# Designing a minibinder for an AraC-type DNA-binding protein

The target is an AraC-type DNA-binding protein from Mucilaginibacter.

Target sequence: MKKRRAFRIPDKLQETYKRAFEGQIKVHFEQVDAQTGNEKFLSELIEYIKQNISNPKLSVETTSREMKMCRVSLYKKLKMLTGKSPVEFIQAIRMQKAAHLLESTEMKINKVASEVGFEAPQYFAKLFKKEYDILSSAYVLFIRKAKTQGNIKYYGLACA

Starting binder: HFSRKEIKEMKEEMLESFEDSLNSIVEEFEKNGGDEEEVVKELALAYKIYKKMFRRMRFRILIA

Predicted structure:
Amino acid sequence: MKKRRAFRIPDKLQETYKRAFEGQIKVHFEQVDAQTGNEKFLSELIEYIKQNISNPKLSVETTSREMKMCRVSLYKKLKMLTGKSPVEFIQAIRMQKAAHLLESTEMKINKVASEVGFEAPQYFAKLFKKEYDILSSAYVLFIRKAKTQGNIKYYGLACA
Amino acid sequence: HFSRKEIKEMKEEMLESFEDSLNSIVEEFEKNGGDEEEVVKELALAYKIYKKMFRRMRFRILIA
């Protein structure tokens, strides 16, 4: 007799997640638009980091020297434009590249760490988890499960 | 660099993909008569993954 009203917890939770995610997308898109006004500075900084991403010596000091700014000025400008310190910004770019490599290749995790400038794979794993709240090894397992089940649309931190 | 049109399409594709993921989880539960507690866990995991995918998409657009 019960449950004929069709009020079920999975349906309610599904609707809650749909609305929450729609809200996230709207807010974050508007933030991206506001940041484009300083394109030359960010473009030059990002290009330098990308060209040196695999070099373990890439650092805040080498970056400030390249941009011809003292560390304090670089920190203030980058924090204002992106909400990230220079250390955080460099690491975010490295982590984005790492996630892309894990999704688009069968490269081993230790090799991925090396490709994005880490000499210690254990340290890379710690930072990946800090950035994404999921271990790089768990992420690889999730991606392989999604591919095996034919749920390709669910597999990517880098796919959008 | 992404155009405004490309960014709008990426947003719409991610939202559609998320909705399809949630629908698929609920449909599998209804079809197989599975454990409601397991479905709740799968919905939460999908949401967690898609939030991280969106954060990465935003950053990818910024650094493109």
């Amino acid at each position: 007799m019960k449950k004929r009203r069709a009020f079920r917890i999975p349906d309610k939770l599904q609707e809650t997640y749909k609305r929450a995610f729609e809200g996230q997308i709207k807010v974050h898109f508007e933030q991206v638009d506001a940041q484009t006004g300083n394109e030359k500075f960010l473009s030059e900084l990002i290009e330098y980091i990308k060209q040196n991403i695999s070099n373990p010596k890439l650092s805040v000091e080498t970056t400030s020297r390249e941009m011809k700014m003292c560390r304090v000025s670089l920190y203030k400008k980058l924090k204002m434009l992106t909400g990230k310190s220079p250390v955080e910004f460099i690491q975010a770019i490295r982590m984005q590249k790492a996630a892309h490599l894990l999704e688009s290749t069968e490269m081993k995790i230790n090799k991925v760490a090396s490709e994005v400038g880490f000499e210690a794979p254990q340290y890379f794993a710690k930072l990946f988890k800090k950035e994404y709240d999921i271990l790089s090894s768990a992420y690889v397992l999730f991606i392989r499960k999604a591919k095996t089940q034919g749920n390709i649309k669910y597999y990517g931190l880098a796919c959008a | 660099h992404f155009s405004r049109k490309e960014i709008k399409e990426m947003k719409e594709e991610m939202l559609e993909s998320f909705e399809d993921s949630l629908n698929s989880i609920v449909e599998e539960f209804e079809k197989n008569g599975g454990d409601e507690e397991e479905v709740v866990k799968e919905l939460a995991l999908a949401y967690k993954i898609y939030k991280k995918m969106f954060r990465r998409m935003r950053f990818r657009i910024l650094i493109a």

All structures and outcomes here are computed predictions, with no laboratory measurement behind them.

## The aromatic patch and its neighbours

Problem: Should the F54K variant be considered a downgrade from the starting design?

Solution: Yes, a large predicted downgrade. Binder F54, on helix 2, rests against target F21, Q24, I25, H28 and F29. With lysine the binder cannot be placed reliably, probably because burying a charge here is costly.

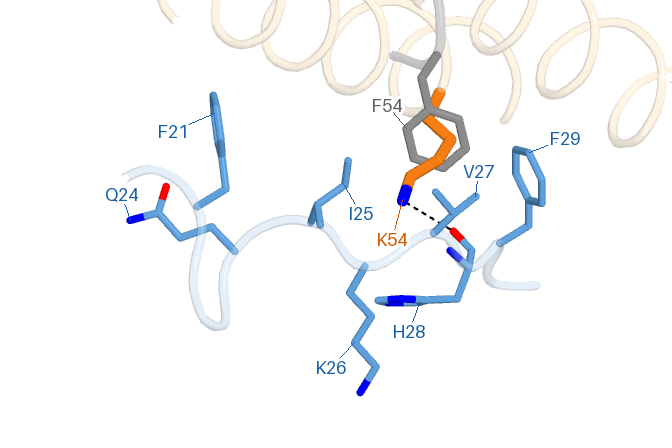
F54K, with the old side chain gray, the new one orange and target residues, including F21, I25 and F29, blue. These views use one predicted model apiece and draw its polar contacts as dashes; only those that persist from model to model count as bonds in the text.

Problem: Is binding preserved, improved or reduced following F18E?

Solution: Predicted binding is greatly reduced. Binder F18, on helix 1, meets target Y17 and F21. Glutamate leaves the docking uncertain, plausibly because a carboxylate suits these rings poorly.

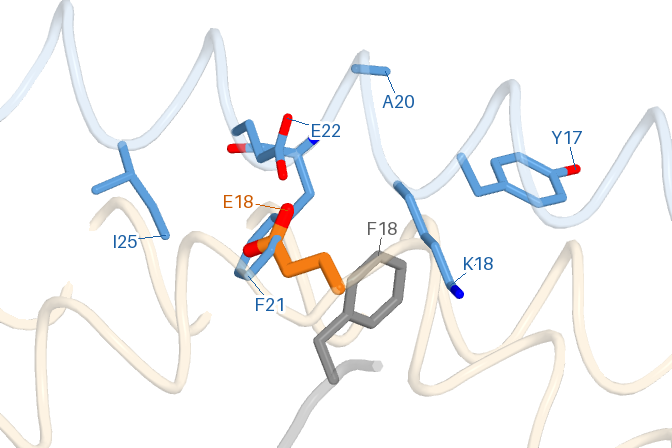
F18E overlaid on the earlier pose, beside target Y17 and F21.

Problem: Does I61D favour or disfavour binding?

Solution: It strongly disfavours modelled binding, and no dependable pose emerges. Binder I61 only grazes target V32, which explains little; aspartate may destabilize helix 2.

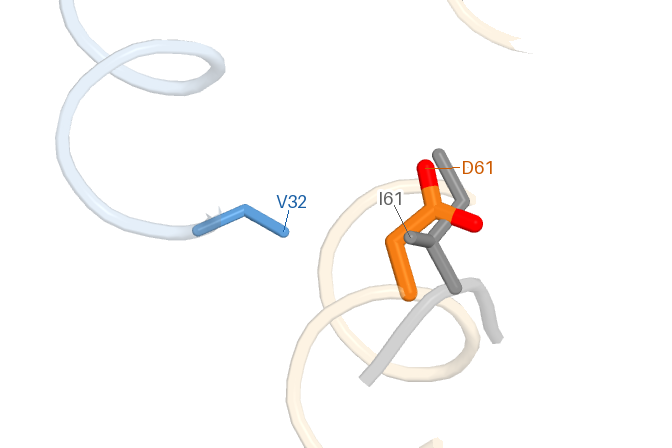
I61D overlaid on the earlier pose, beside target V32.

Problem: Does F59I reduce the binder's hold on the target?

Solution: Yes, the predicted hold is far weaker. Binder F59, on helix 2, nestles among target K84, F89, A92 and I93. Isoleucine yields no convincing complex, suggesting that a smaller, branched hydrophobe cannot replace the ring.

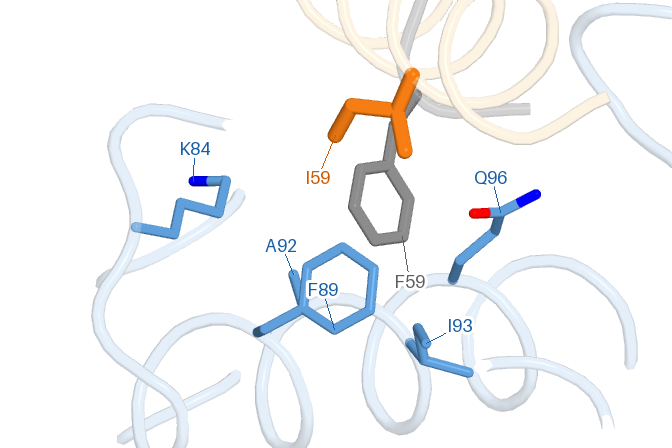
F59I among target K84, F89, A92 and I93.

Problem: Would R58Q make the design bind any differently?

Solution: No, predicted binding is essentially unchanged. Binder R58, on helix 2, touches target H28 and hydrogen-bonds to Q31. Glutamine lies against target H28 and F29 without that bond, which appears dispensable.

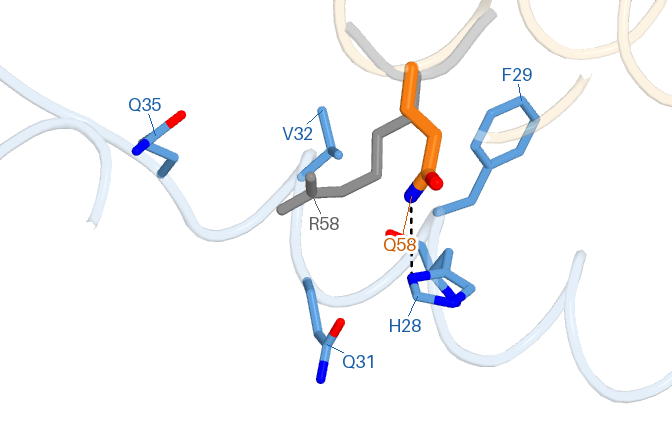
R58Q near target H28, F29 and Q31.

Problem: Does F54S improve affinity?

Solution: No, predicted affinity drops sharply. Serine removes the ring that spans the target patch from F21 to F29, and the binder's placement becomes uncertain. Either small size or polarity could be responsible.

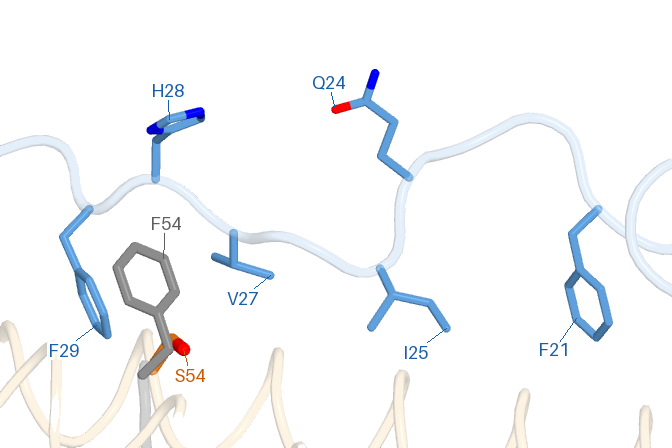
F54S facing target F21, I25 and F29.

Problem: Should the F54A variant count as a downgrade?

Solution: No, it is a lateral move in the predictions. Alanine retains only target F21 as a partner. Meanwhile, binder M14, L15 and R55 gain contacts with target I25, F21 and H28, respectively, and binder L43 loses target P10. Neighbours seem to compensate for the missing bulk, so polarity better explains the lysine and serine results. The starting binder remains the best design so far.

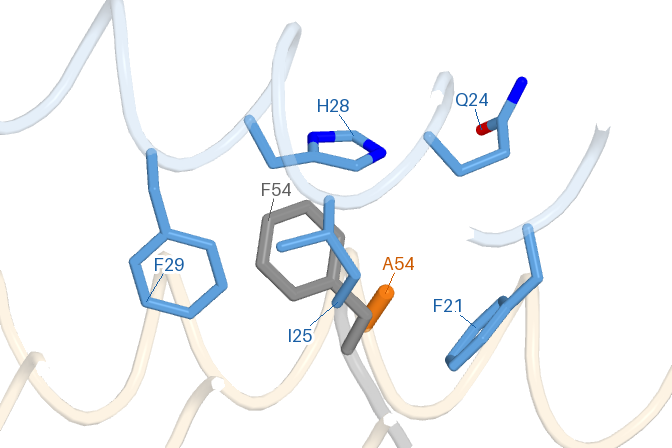
F54A facing target F21, Q24 and I25.

## The target's C-terminal region and the interface edges

Problem: Is binding preserved, improved or reduced following M53R?

Solution: Predicted binding is greatly improved. On helix 2, binder M53 only brushes target C159, whereas arginine settles against G156. Binder K52 also gains packing against target E131 and hydrogen bonds to the K130 and E131 backbones, which may explain the benefit. M53R is carried forward into the following variants.

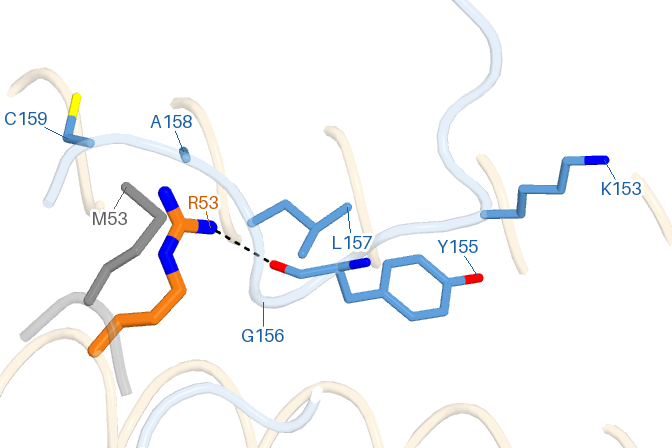
M53R near target G156 and C159.

Problem: Does I61M favour or disfavour binding?

Solution: It disfavours predicted binding. In the best design so far, binder I61 leans on target F29. Methionine, perhaps too flexible, finds no lasting partner, although binder E13 gains a salt bridge to target K153.

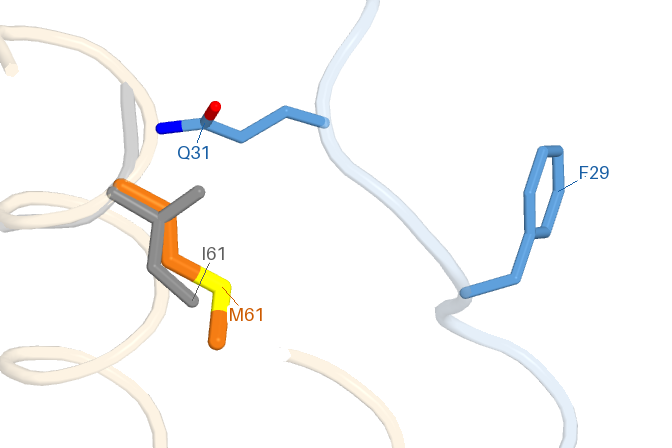
I61M near target F29 and Q31.

Problem: Does S21N loosen the binder's hold?

Solution: No, the modelled hold is about the same. Binder S21, on helix 1, skims target Y155, and asparagine skims L157. Both polar side chains seem peripheral, and serine stays.

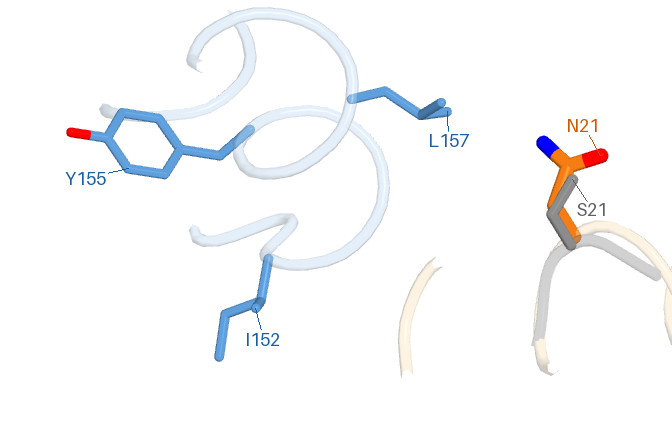
S21N near target Y155 and L157.

## Along the target's N-terminal helix

Problem: Would L22Q make the design bind any differently?

Solution: Yes, it is predicted to bind far more weakly. Binder L22, on helix 1, sits against target Q14, while glutamine meets F7 in a shifted pose. Binder K11 and F54 lose target F29, and binder E36 loses target I9. Leucine's nonpolar packing may keep the helices aligned.

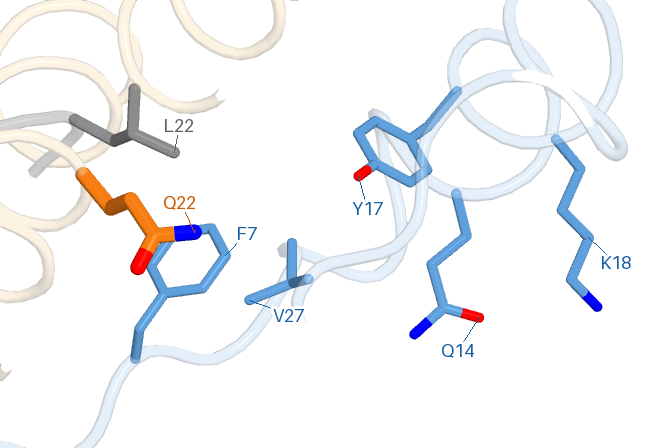
L22Q with target F7, Q14 and Y17.

Problem: Does A44L improve affinity?

Solution: No, computed affinity falls steeply. Binder A44, on helix 2, lies just within reach of target Y17. Leucine gives no reliable docking, possibly because there is little room for it.

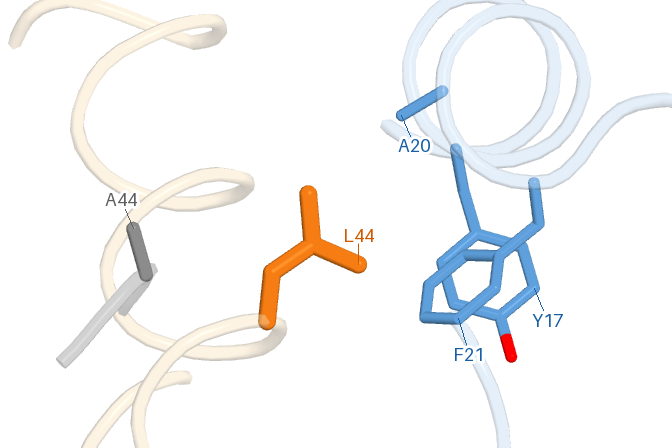
A44L near target Y17, A20 and F21.

Problem: Is the E19W variant a downgrade from the best design so far?

Solution: Yes, a severe predicted downgrade. Binder E19, on helix 1, touches target K18 and lies near the like-charged E22. Tryptophan would remove that repulsion, yet leaves the pose unresolved. Added bulk or lost attraction to the lysine could be the cause.

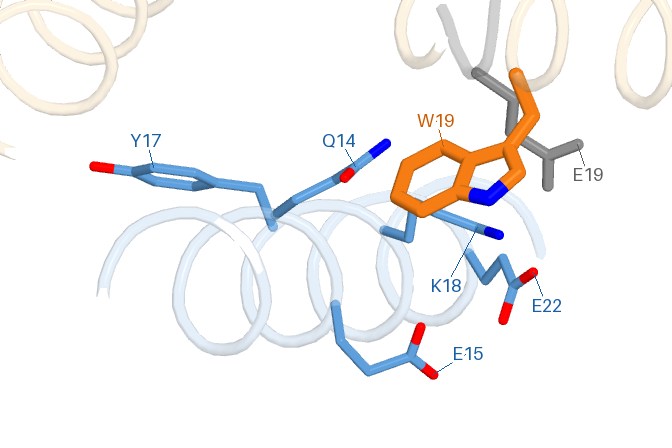
E19W overlaid on the earlier pose, beside target K18 and E22.

## The C-terminal half of binder helix 2

Problem: Is binding preserved, improved or reduced following R60W?

Solution: Predicted binding is reduced. Binder R60 contacts target Q96 and A160; tryptophan keeps Q96 and trades A160 for A158 and C159. The cost may arise elsewhere, as binder K51 and K52 lose packing against target Q24 and E131, respectively.

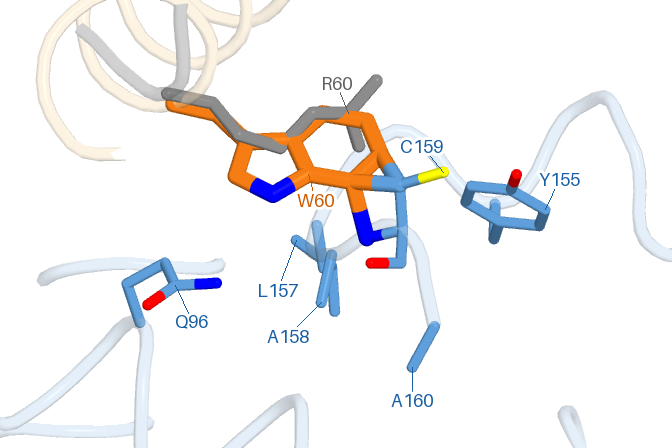
R60W near target Q96, A158, C159 and A160.

Problem: Does R58E favour or disfavour binding?

Solution: It heavily disfavours computed binding. Binder R58 has no stable partner in the best design so far, and glutamate scarcely reaches target F29. However, binder R55 loses its salt bridge to target E131. Since glutamine is tolerated in the starting design, the negative charge is the likelier problem.

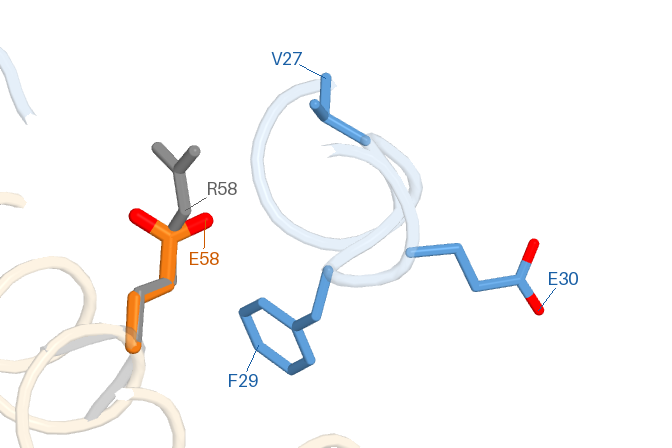
R58E near target V27, F29 and E30.

Problem: Does R53F weaken the binder's hold?

Solution: Yes, the expected hold is much weaker. Phenylalanine exchanges target G156 for Y139 and Y155, and the pose moves. Binder K52 loses its bond to the target K130 backbone and its packing against E131, supporting the idea that arginine helps position its neighbour.

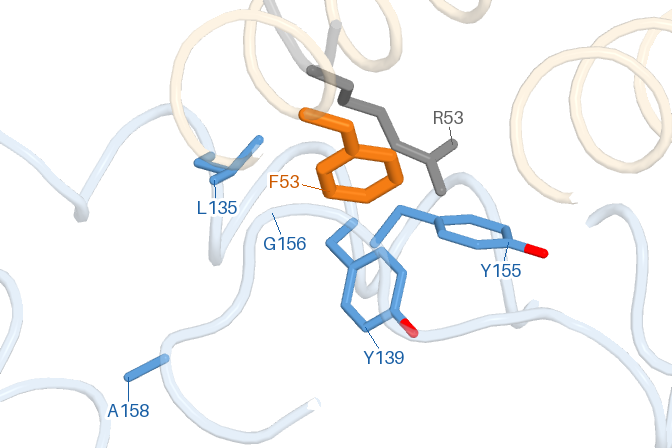
R53F with target Y139, Y155 and G156.

Problem: Would I61L make the design bind any differently?

Solution: Yes, more weakly in the prediction. Both isoleucine and leucine rest on target F29, so the contacts do not explain the difference.

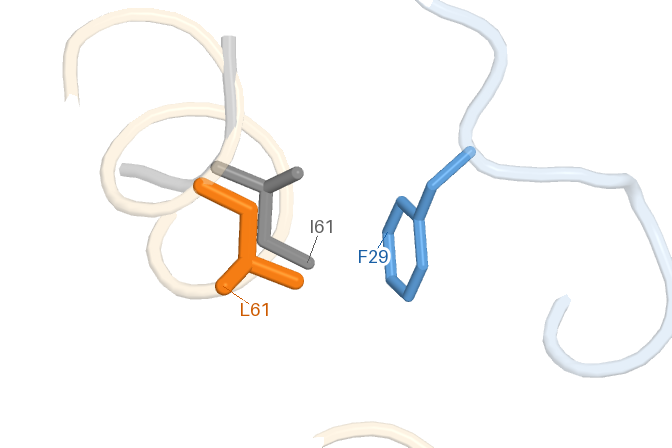
I61L beside target F29.

## The N-terminal part of binder helix 1

Problem: Does K11F improve affinity?

Solution: Yes, predicted affinity improves. Binder K11 lies along target I25 and F29 and hydrogen-bonds to the I25 backbone. Phenylalanine gives up that bond but keeps the packing and adds target H28, plausibly because a ring suits this aromatic patch. Binder R4 gains target F29 and a salt bridge to D33, and binder L15 gains target F21. Binder K51 and F54 lose target Q24 and F29, respectively. The mutation is kept.

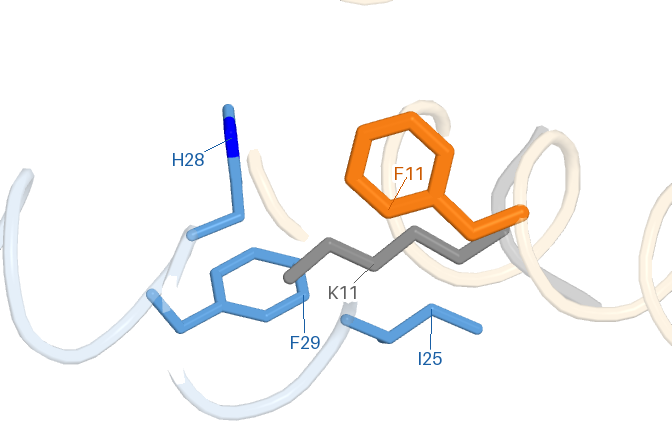
K11F beside target I25, H28 and F29.

## What this target wants from a binder

The best design overall is K11F/M53R, with a confidently modelled interface and far better predicted binding than the start.

Final binder: HFSRKEIKEMFEEMLESFEDSLNSIVEEFEKNGGDEEEVVKELALAYKIYKKRFRRMRFRILIA

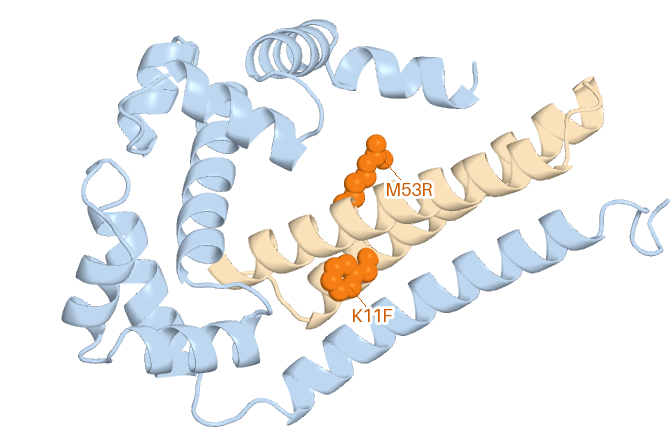
The final complex, with the target pale blue, the binder pale orange and the K11F/M53R side chains as orange spheres.

The predictions favour a nonpolar face against target Y17, F21, I25 and F29: aromatic rings at binder positions 11 and 18, and phenylalanine or alanine at 54. They also favour binder F59 against target F89 and I93, and binder L22 against target Q14.

Among the binder's charged residues, they favour arginine at 53, apparently helping K52 bond to the target backbone, along with E19 and R60. Isoleucine is preferred at 61, while 21 accepts asparagine and 58 accepts glutamine, at least in the starting design.

In the binder, the predictions argue against polar or charged replacements at 18, 22 and 54, acidic residues at 58 and 61, and extra bulk at 44. Added rings appear to help only in the right place: phenylalanine improves predicted binding at 11, whereas the aromatic residues tried at 19, 53 and 60 all reduce it.